# A nanobody against an OmpA-like domain, swap by swap

The starting design is a 116-residue nanobody (VHH) that lays all three CDR loops against a helix and an adjoining loop of its target, an OmpA-like domain-containing protein from Gammaproteobacteria.

Target sequence: MLIHGHSDSQAFAGFSKTESDYLNWQLSQKRADSFKAALAQRGVLHTRIKTFGYGDSRPLVSGDSEAALAKNRRVKIEVVN

Starting nanobody: QVQLVESGGGLVQPRGSLRLSCAASGFISNIVAVSWYRQAPGKEREMVSTIGIEPSRTNYSDSVKGRFTISRDNAKNTVYLHMNSLKPEDTAVYYCNARTPSGQPWGQGTQVTVSS

In silico complex, binder last:
């Protein structure tokens, strides 16, 4: 099972784009890891789950409205046989 | 979930100093950054300072650079805003905010009043 974490495109106030990209990557990775932990609590072996963070590099939708930002704050689940 | 509680606000004279505290509880290992914002009457909420947690990085708005310092105490799970050389323009409700995978929780706010 592959869990792909994503963030929205919100900058971190006062930080450069490069620094904001790094912090957004951390958010996306922690989001995927939190989902993995929830699955492990339900009996899925952790060795069967891989997590990835993409920051804001793979938006589901474009735009800076709160509705668009909320849709991009997500995980995507890929089942691999 | 992360909960934040601000404290340390009060009435202070111009050129005085004050330290605000933002105590974090809950799933604190998920916090990526903590920010202080402020909102004066009739104005929009504005960023004051941000600290990235790992690696530790700080930033400040131009209006407070050189006067305010953000720091953290990991043992107490608390972020501080050390405010020096206070001006009447610094009068506002100060809020802390965390960036986490599950949301951006806010504290309740603490009033800072700088009077002549």
């Amino acid at each position: 099972m592959l869990i792909h974490g994503h963030s929205d495109s919100q900058a971190f106030a006062g930080f450069s784009k490069t620094e904001s990209d790094y912090l957004n990557w951390q958010l996306s990775q922690k989001r995927a890891d939190s989902f993995k932990a929830a699955l492990a609590q339900r009996g899925v072996l952790h060795t069967r789950i891989k997590t990835f963070g993409y920051g804001d590099s793979r938006p589901l939708v474009s735009g800076d409205s709160e509705a668009a930002l909320a849709k991009n704050r997500r995980v995507k689940i890929e089942v691999v046989n | 979930q992360v909960q934040l509680v601000e404290s340390g606000g009060g009435l202070v004279q111009p050129r005085g100093s004050l330290r605000l505290s933002c105590a974090a509880s809950g799933f604190i290992s998920n916090i990526v950054a903590v920010s202080w914002y402020r909102q004066a009457p009739g104005k929009e909420r504005e960023m004051v300072s941000t600290i990235g947690i790992e690696p530790s990085r700080t930033n400040y708005s131009d209006s407070v650079k050189g006067r305010f310092t953000i720091s953290r105490d990991n043992a107490k799970n608390t972020v501080y805003l050390h405010m020096n050389s206070l001006k009447p323009e610094d009068t506002a409700v100060y809020y802390c905010n965390a960036r986490t995978p599950s949301g951006q929780p806010w504290g309740q706010g603490t009033q800072v009043t700088v009077s002549s």

Numbering runs sequentially along each chain, not by an antibody scheme. Every structure and every effect on binding described here comes from computation rather than experiment.

On the target helix, the binder's Val32 nestles among Leu23, Gln26, Leu27 and Lys30, Pro55 rests on Tyr22, and Ser29 makes a backbone hydrogen bond to Lys30. On the target loop, Phe12 is surrounded by the binder's Val32, Ala33 and Arg99, while Phe15 meets the binder's Thr50 and Asn59. Swaps always refer to binder residues.

## CDR1 and CDR3 around the target's helix and Phe12

Pro101Ala is predicted to boost binding and becomes the current lead. Alanine gives up proline's contact with target Leu27 but keeps the packing against Lys30 and Arg31 and the backbone hydrogen bond to Arg31. No new contact explains the gain; perhaps CDR3 settles more easily without the rigid ring.

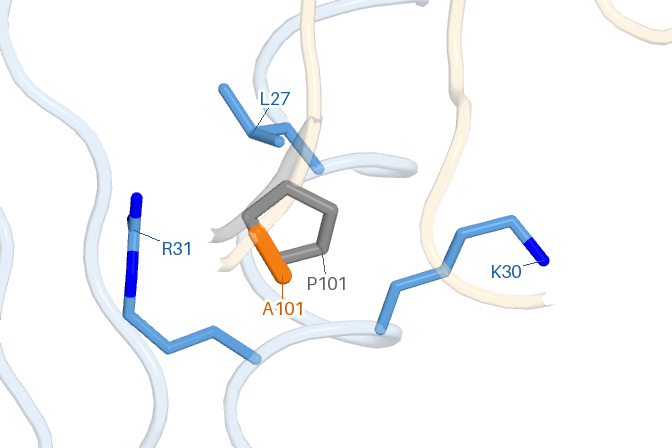
Pro101Ala, with the old side chain in gray, the new one in orange, and target Leu27, Lys30 and Arg31 in blue. In every panel, a dashed line is a polar contact in that particular model; the discussion ignores those that don't recur across predictions.

With Ala33Tyr, computed binding drops sharply. Alanine sits directly against target Phe12, and the variant has no reliable binding pose, which suggests there is no room for a second ring.

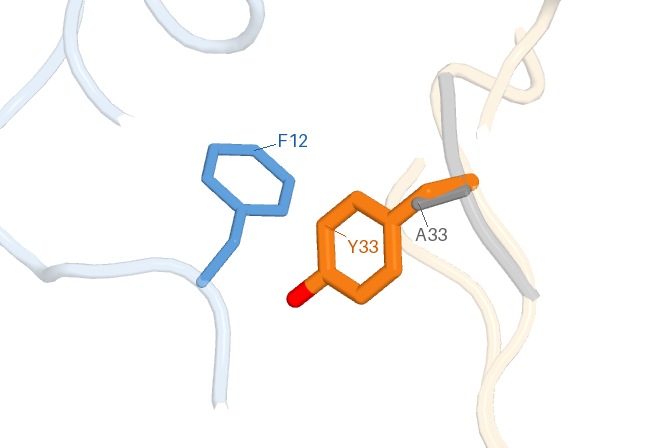
Ala33Tyr, laid onto the earlier design's pose, beside target Phe12.

Ser29Asp/Val32Leu/Ala101Pro/Gln104Ser badly underperforms in silico and cannot be placed with confidence. It restores the less favorable proline and shortens a glutamine that only grazes target Gln10. Leucine may also overfill valine's niche between target Phe12 and the helix, though these effects cannot be separated.

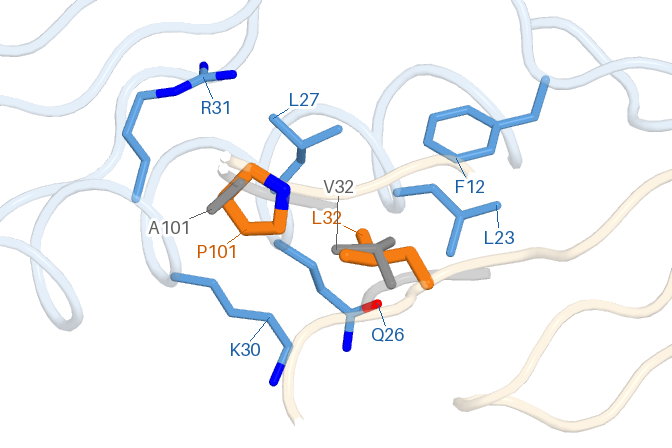
Val32Leu and Ala101Pro with target Phe12, Leu23, Gln26, Leu27, Lys30 and Arg31.

For Asn30Tyr/Thr50Ile/Arg99Met, predicted affinity decreases steeply, and the pose is uncertain. In the current lead, Asn30 hydrogen-bonds to target Ser34, Thr50 lies against target Phe15, and Arg99 bonds to the backbone of target Ala11. Greasier replacements may serve those polar partners poorly.

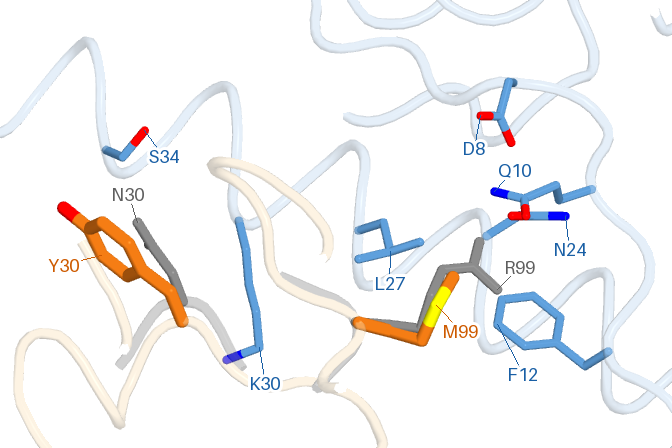
Arg99Met and Asn30Tyr amid target residues including Phe12, Leu27, Lys30 and Ser34.

Val32Gln/Asn59Tyr/Arg99Leu is predicted to diminish binding greatly, leaving no trustworthy pose. It puts a polar amide into a largely hydrophobic niche and replaces two residues that bond to the target loop's backbone, Asn59 at Gly14 and Arg99 at Ala11. Any of these could contribute.

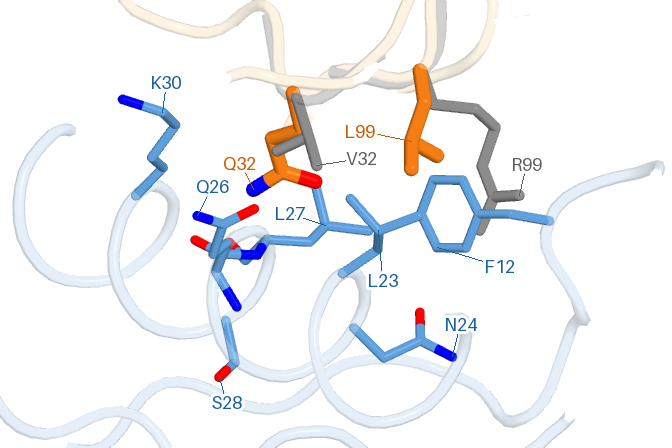
Val32Gln and Arg99Leu, laid onto the earlier design's pose, near target Phe12, Leu23, Gln26 and Leu27.

Thr100Glu leaves computed binding essentially unchanged and is not kept. Threonine only brushes target Leu27 and Arg31, and glutamate brushes Leu27 alone, forming no salt bridge with the nearby arginine.

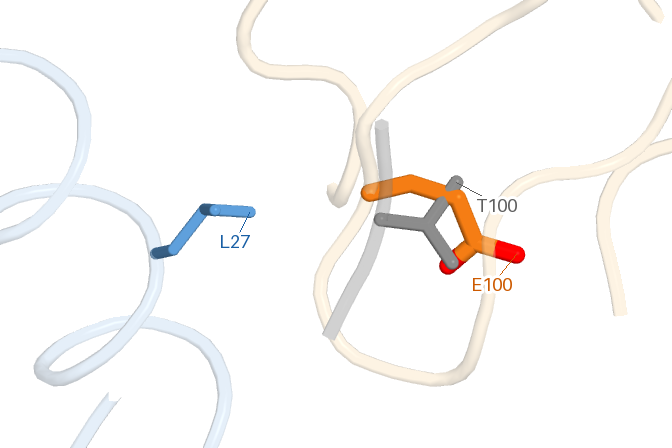
Thr100Glu beside target Leu27.

Val32Thr/Arg57Trp/Arg99Val performs about level in silico, so the current lead stands. Threonine retains only target Phe12 and Leu27 from Val32's partners, Val99 exchanges the bond to target Ala11 for packing on Leu27, and the binder's Met47 leaves target Ala13. Tryptophan gives up Arg57's salt bridge to target Glu19 but covers Phe15, Glu19, Tyr22 and Leu23. Gains and losses may be cancelling.

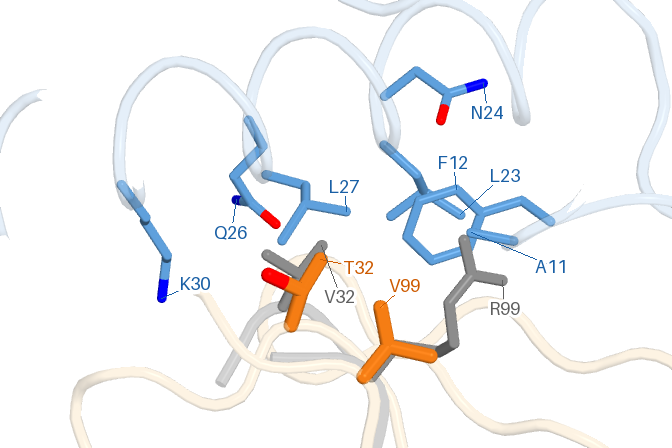
Val32Thr and Arg99Val with target residues including Ala11, Phe12, Leu23 and Leu27.

## CDR2 and the edges of the site

Predicted affinity increases with Thr58Lys, which joins Pro101Ala in the current lead. Both threonine and lysine merely skim target Phe15, so the contacts at this position do not explain the improvement.

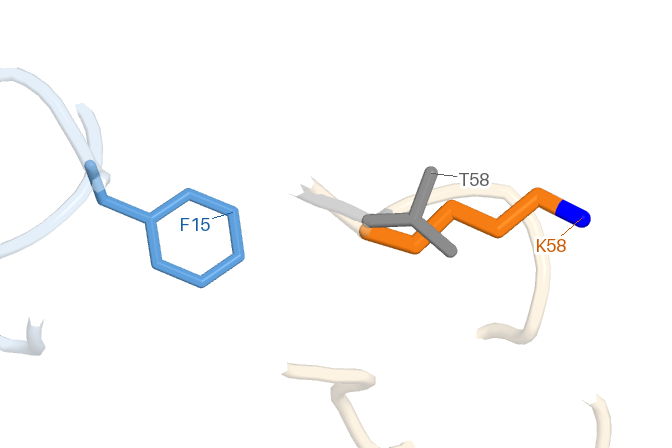
Thr58Lys beside target Phe15.

Glu54Tyr/Asn59Leu/Ala101Tyr sends computed binding far down, with no dependable pose. In the current lead, Glu54 hydrogen-bonds to target Tyr22 and Gln26, and Asn59 to the backbone of target Ala13 and Gly14. A leucine side chain cannot make such bonds, and Tyr101 may crowd target Lys30 and Arg31.

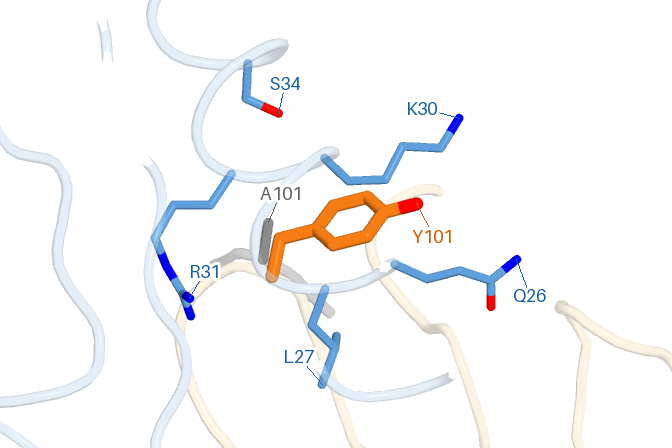
Ala101Tyr with target Gln26, Leu27, Lys30, Arg31 and Ser34.

Asn30Trp underperforms the current lead in silico. The hydrogen bond to target Ser34 gives way to simple packing, and a bulky indole is plausibly a poor partner for that small polar residue.

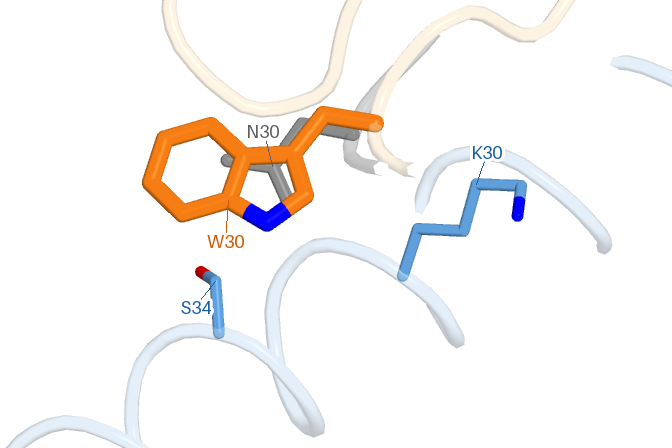
Asn30Trp beside target Lys30 and Ser34.

Arg57Lys is predicted to diminish binding. Lysine preserves the salt bridge to target Glu19 but leans on Phe15 instead of Tyr22. Its neighbors shift too: Ile53 leaves target Gln26 and Lys30, Glu54 loses its bond to Tyr22 while gaining a backbone bond to Gln26, and Pro55 picks up Tyr22. Even a conservative swap can redistribute contacts across CDR2.

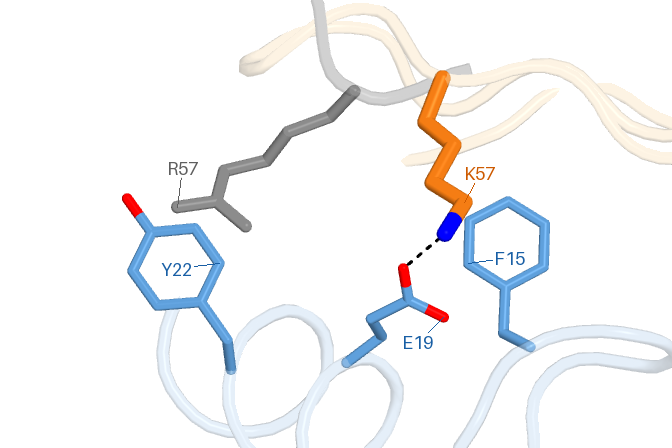
Arg57Lys with target Phe15, Glu19 and Tyr22.

With Asn30Gly/Ile31Leu/Arg57Lys/Arg99Pro, predicted affinity falls a long way and no convincing pose emerges. Ile31 hardly reaches target Lys30, so the likelier costs are losing the side chains that bond to target Ser34 and Ala11, constraining CDR3 with proline, and repeating the lysine swap.

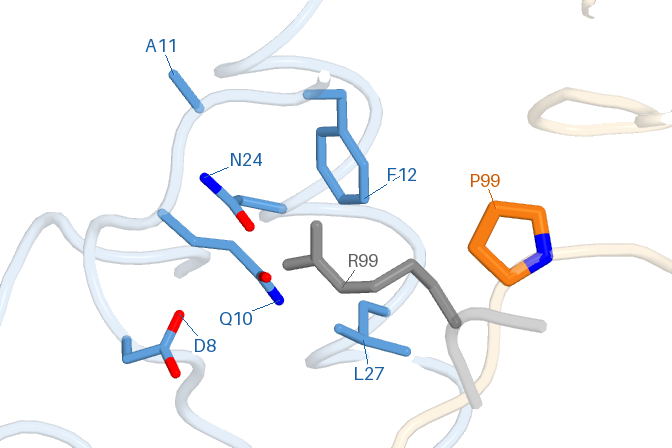
Arg99Pro amid target Asp8, Gln10, Ala11, Phe12, Asn24 and Leu27.

Glu54Trp lowers computed binding markedly. Glutamate's hydrogen bonds to target Tyr22 and Gln26 shrink to a backbone bond with Gln26. The binder's Ile53 comes off the helix and Arg57 moves from target Tyr22 to Phe15, although Pro55 gains Tyr22. This polar patch seems to suit a carboxylate much better than a large ring.

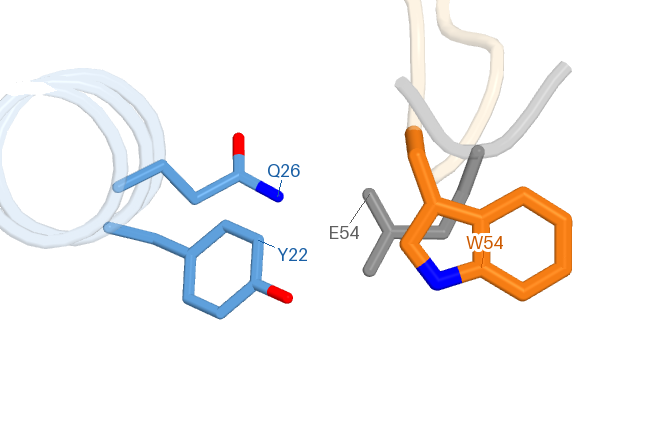
Glu54Trp beside target Tyr22 and Gln26.

Ser29Asp/Asn30Leu/Gly52Ala/Arg57Lys outperforms the current lead in silico, and all four swaps carry forward. Where glycine has no steady contact, Ala52 sets a methyl group against target Phe15 and Leu23. Asp29 keeps the backbone bond to target Lys30, Leu30 forfeits the bond to Ser34, and Lys57 holds the Glu19 salt bridge with the same CDR2 shifts as before. Since Arg57Lys alone is unfavorable, the new alanine packing is an attractive explanation, but no variant isolates it.

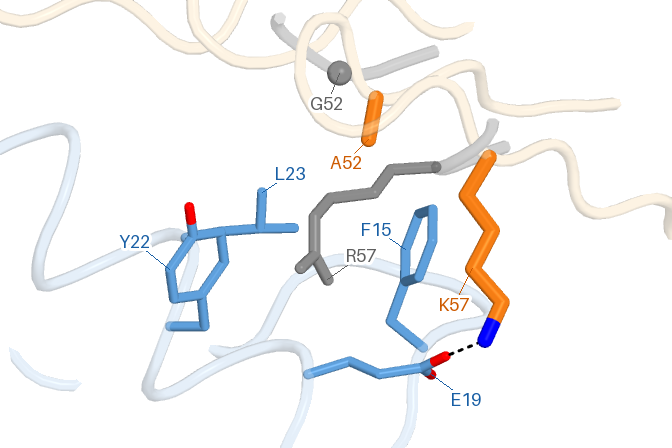
Arg57Lys and Gly52Ala with target Phe15, Glu19, Tyr22 and Leu23.

## The target's aromatic residues: Phe12, Phe15 and Tyr22

Leu30Asp/Val32Leu/Ala101Pro/Gln104Ser brings a large decrease in predicted affinity, and its placement is unreliable. Leu30 and Gln104 make only glancing contacts, so suspicion falls on Val32Leu and Ala101Pro, which both face the target helix and also appear together in an earlier steep loss.

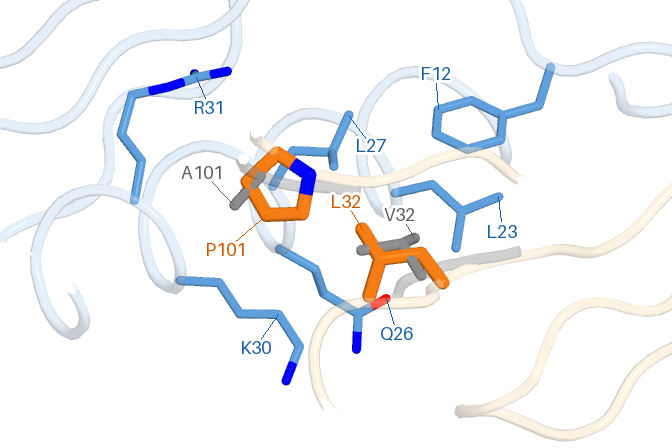
Val32Leu and Ala101Pro near target Phe12, Leu23, Gln26, Leu27, Lys30 and Arg31.

Arg99Glu is predicted to diminish binding severely. Glutamate still lies against target Phe12, but the hydrogen bond to the Ala11 backbone is gone. A carboxylate cannot donate to a backbone carbonyl, and the reversed charge may also be unwelcome near target Asp8.

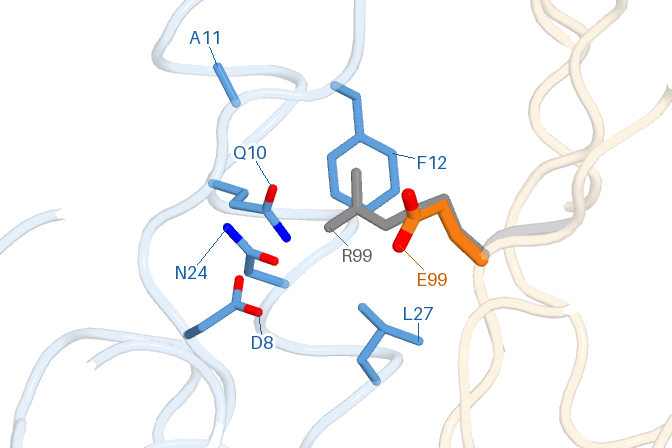
Arg99Glu with target residues including Asp8, Gln10, Ala11 and Phe12.

For Leu30Asn/Ala52Phe/Arg99Tyr, computed binding goes down heavily. Asn30 regains its bond to target Ser34, and Phe52 touches the same target residues as alanine. Tyr99 keeps target Phe12 but loses the Ala11 bond, and the binder's Val32 and Ala33 both part from Phe12. The added rings may be prying that cluster open.

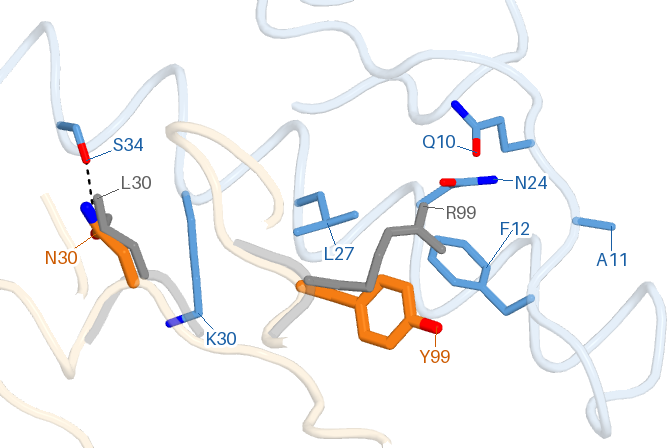
Arg99Tyr and Leu30Asn amid target residues including Ala11, Phe12, Lys30 and Ser34.

Pro55Asp/Lys57Trp/Lys58Tyr is predicted to boost binding and becomes the current lead. Asp55 keeps proline's packing on target Tyr22 and adds hydrogen bonds to Tyr22 and Gln26. Trp57 trades the salt bridge for broad contact with target Phe15, Glu19, Tyr22 and Leu23, while Tyr58 only grazes Phe15. Nearby, Glu54 exchanges its backbone bond to target Gln26 for packing there and a salt bridge to Lys30, and Asn59 gains a bond to the backbone of target Ala13. The benefit may well be shared between polar and aromatic contacts.

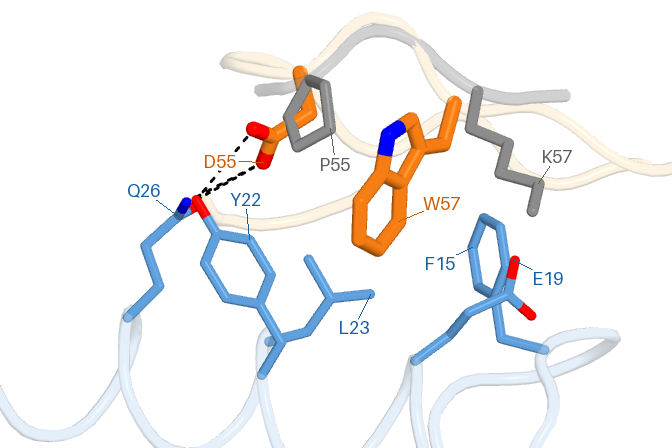
Lys57Trp and Pro55Asp with target Phe15, Glu19, Tyr22, Leu23 and Gln26.

## The whole interface

This variant is the best overall, carrying Ser29Asp/Asn30Leu/Gly52Ala/Pro55Asp/Arg57Trp/Thr58Tyr/Pro101Ala relative to the start. It far outperforms the starting design in silico, and its interface is modelled with confidence.

Final nanobody: QVQLVESGGGLVQPRGSLRLSCAASGFIDLIVAVSWYRQAPGKEREMVSTIAIEDSWYNYSDSVKGRFTISRDNAKNTVYLHMNSLKPEDTAVYYCNARTASGQPWGQGTQVTVSS

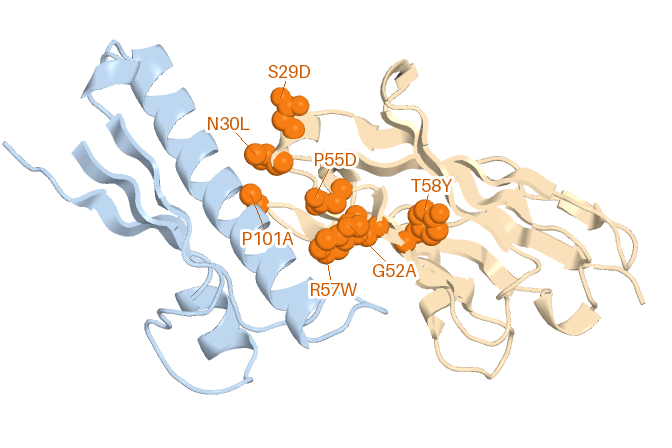
The final complex, with the target in pale blue, the binder in pale orange, and side chains that differ from the start as orange spheres.

Around target Phe12 and the adjacent helix, the predictions favor compact side chains on the binder: valine at 32 and alanine at 33 and 101. They favor arginine at 99, which lies against Phe12 and bonds to the target loop's backbone. Glutamate there is costly, and only valine, in combination with other swaps, breaks even.

In CDR2, the preferred combination covers target Phe15 and Leu23 with Ala52 and Trp57, and offers the acidic Glu54 and Asp55 to target Tyr22, Gln26 and Lys30. The binder's Thr50 and Asn59 supply small polar side chains for the target loop's backbone. The predictions argue against tryptophan at binder positions 30 and 54 and tyrosine at 33, and, less directly, against anything larger than valine at 32 or a bulky ring at 101.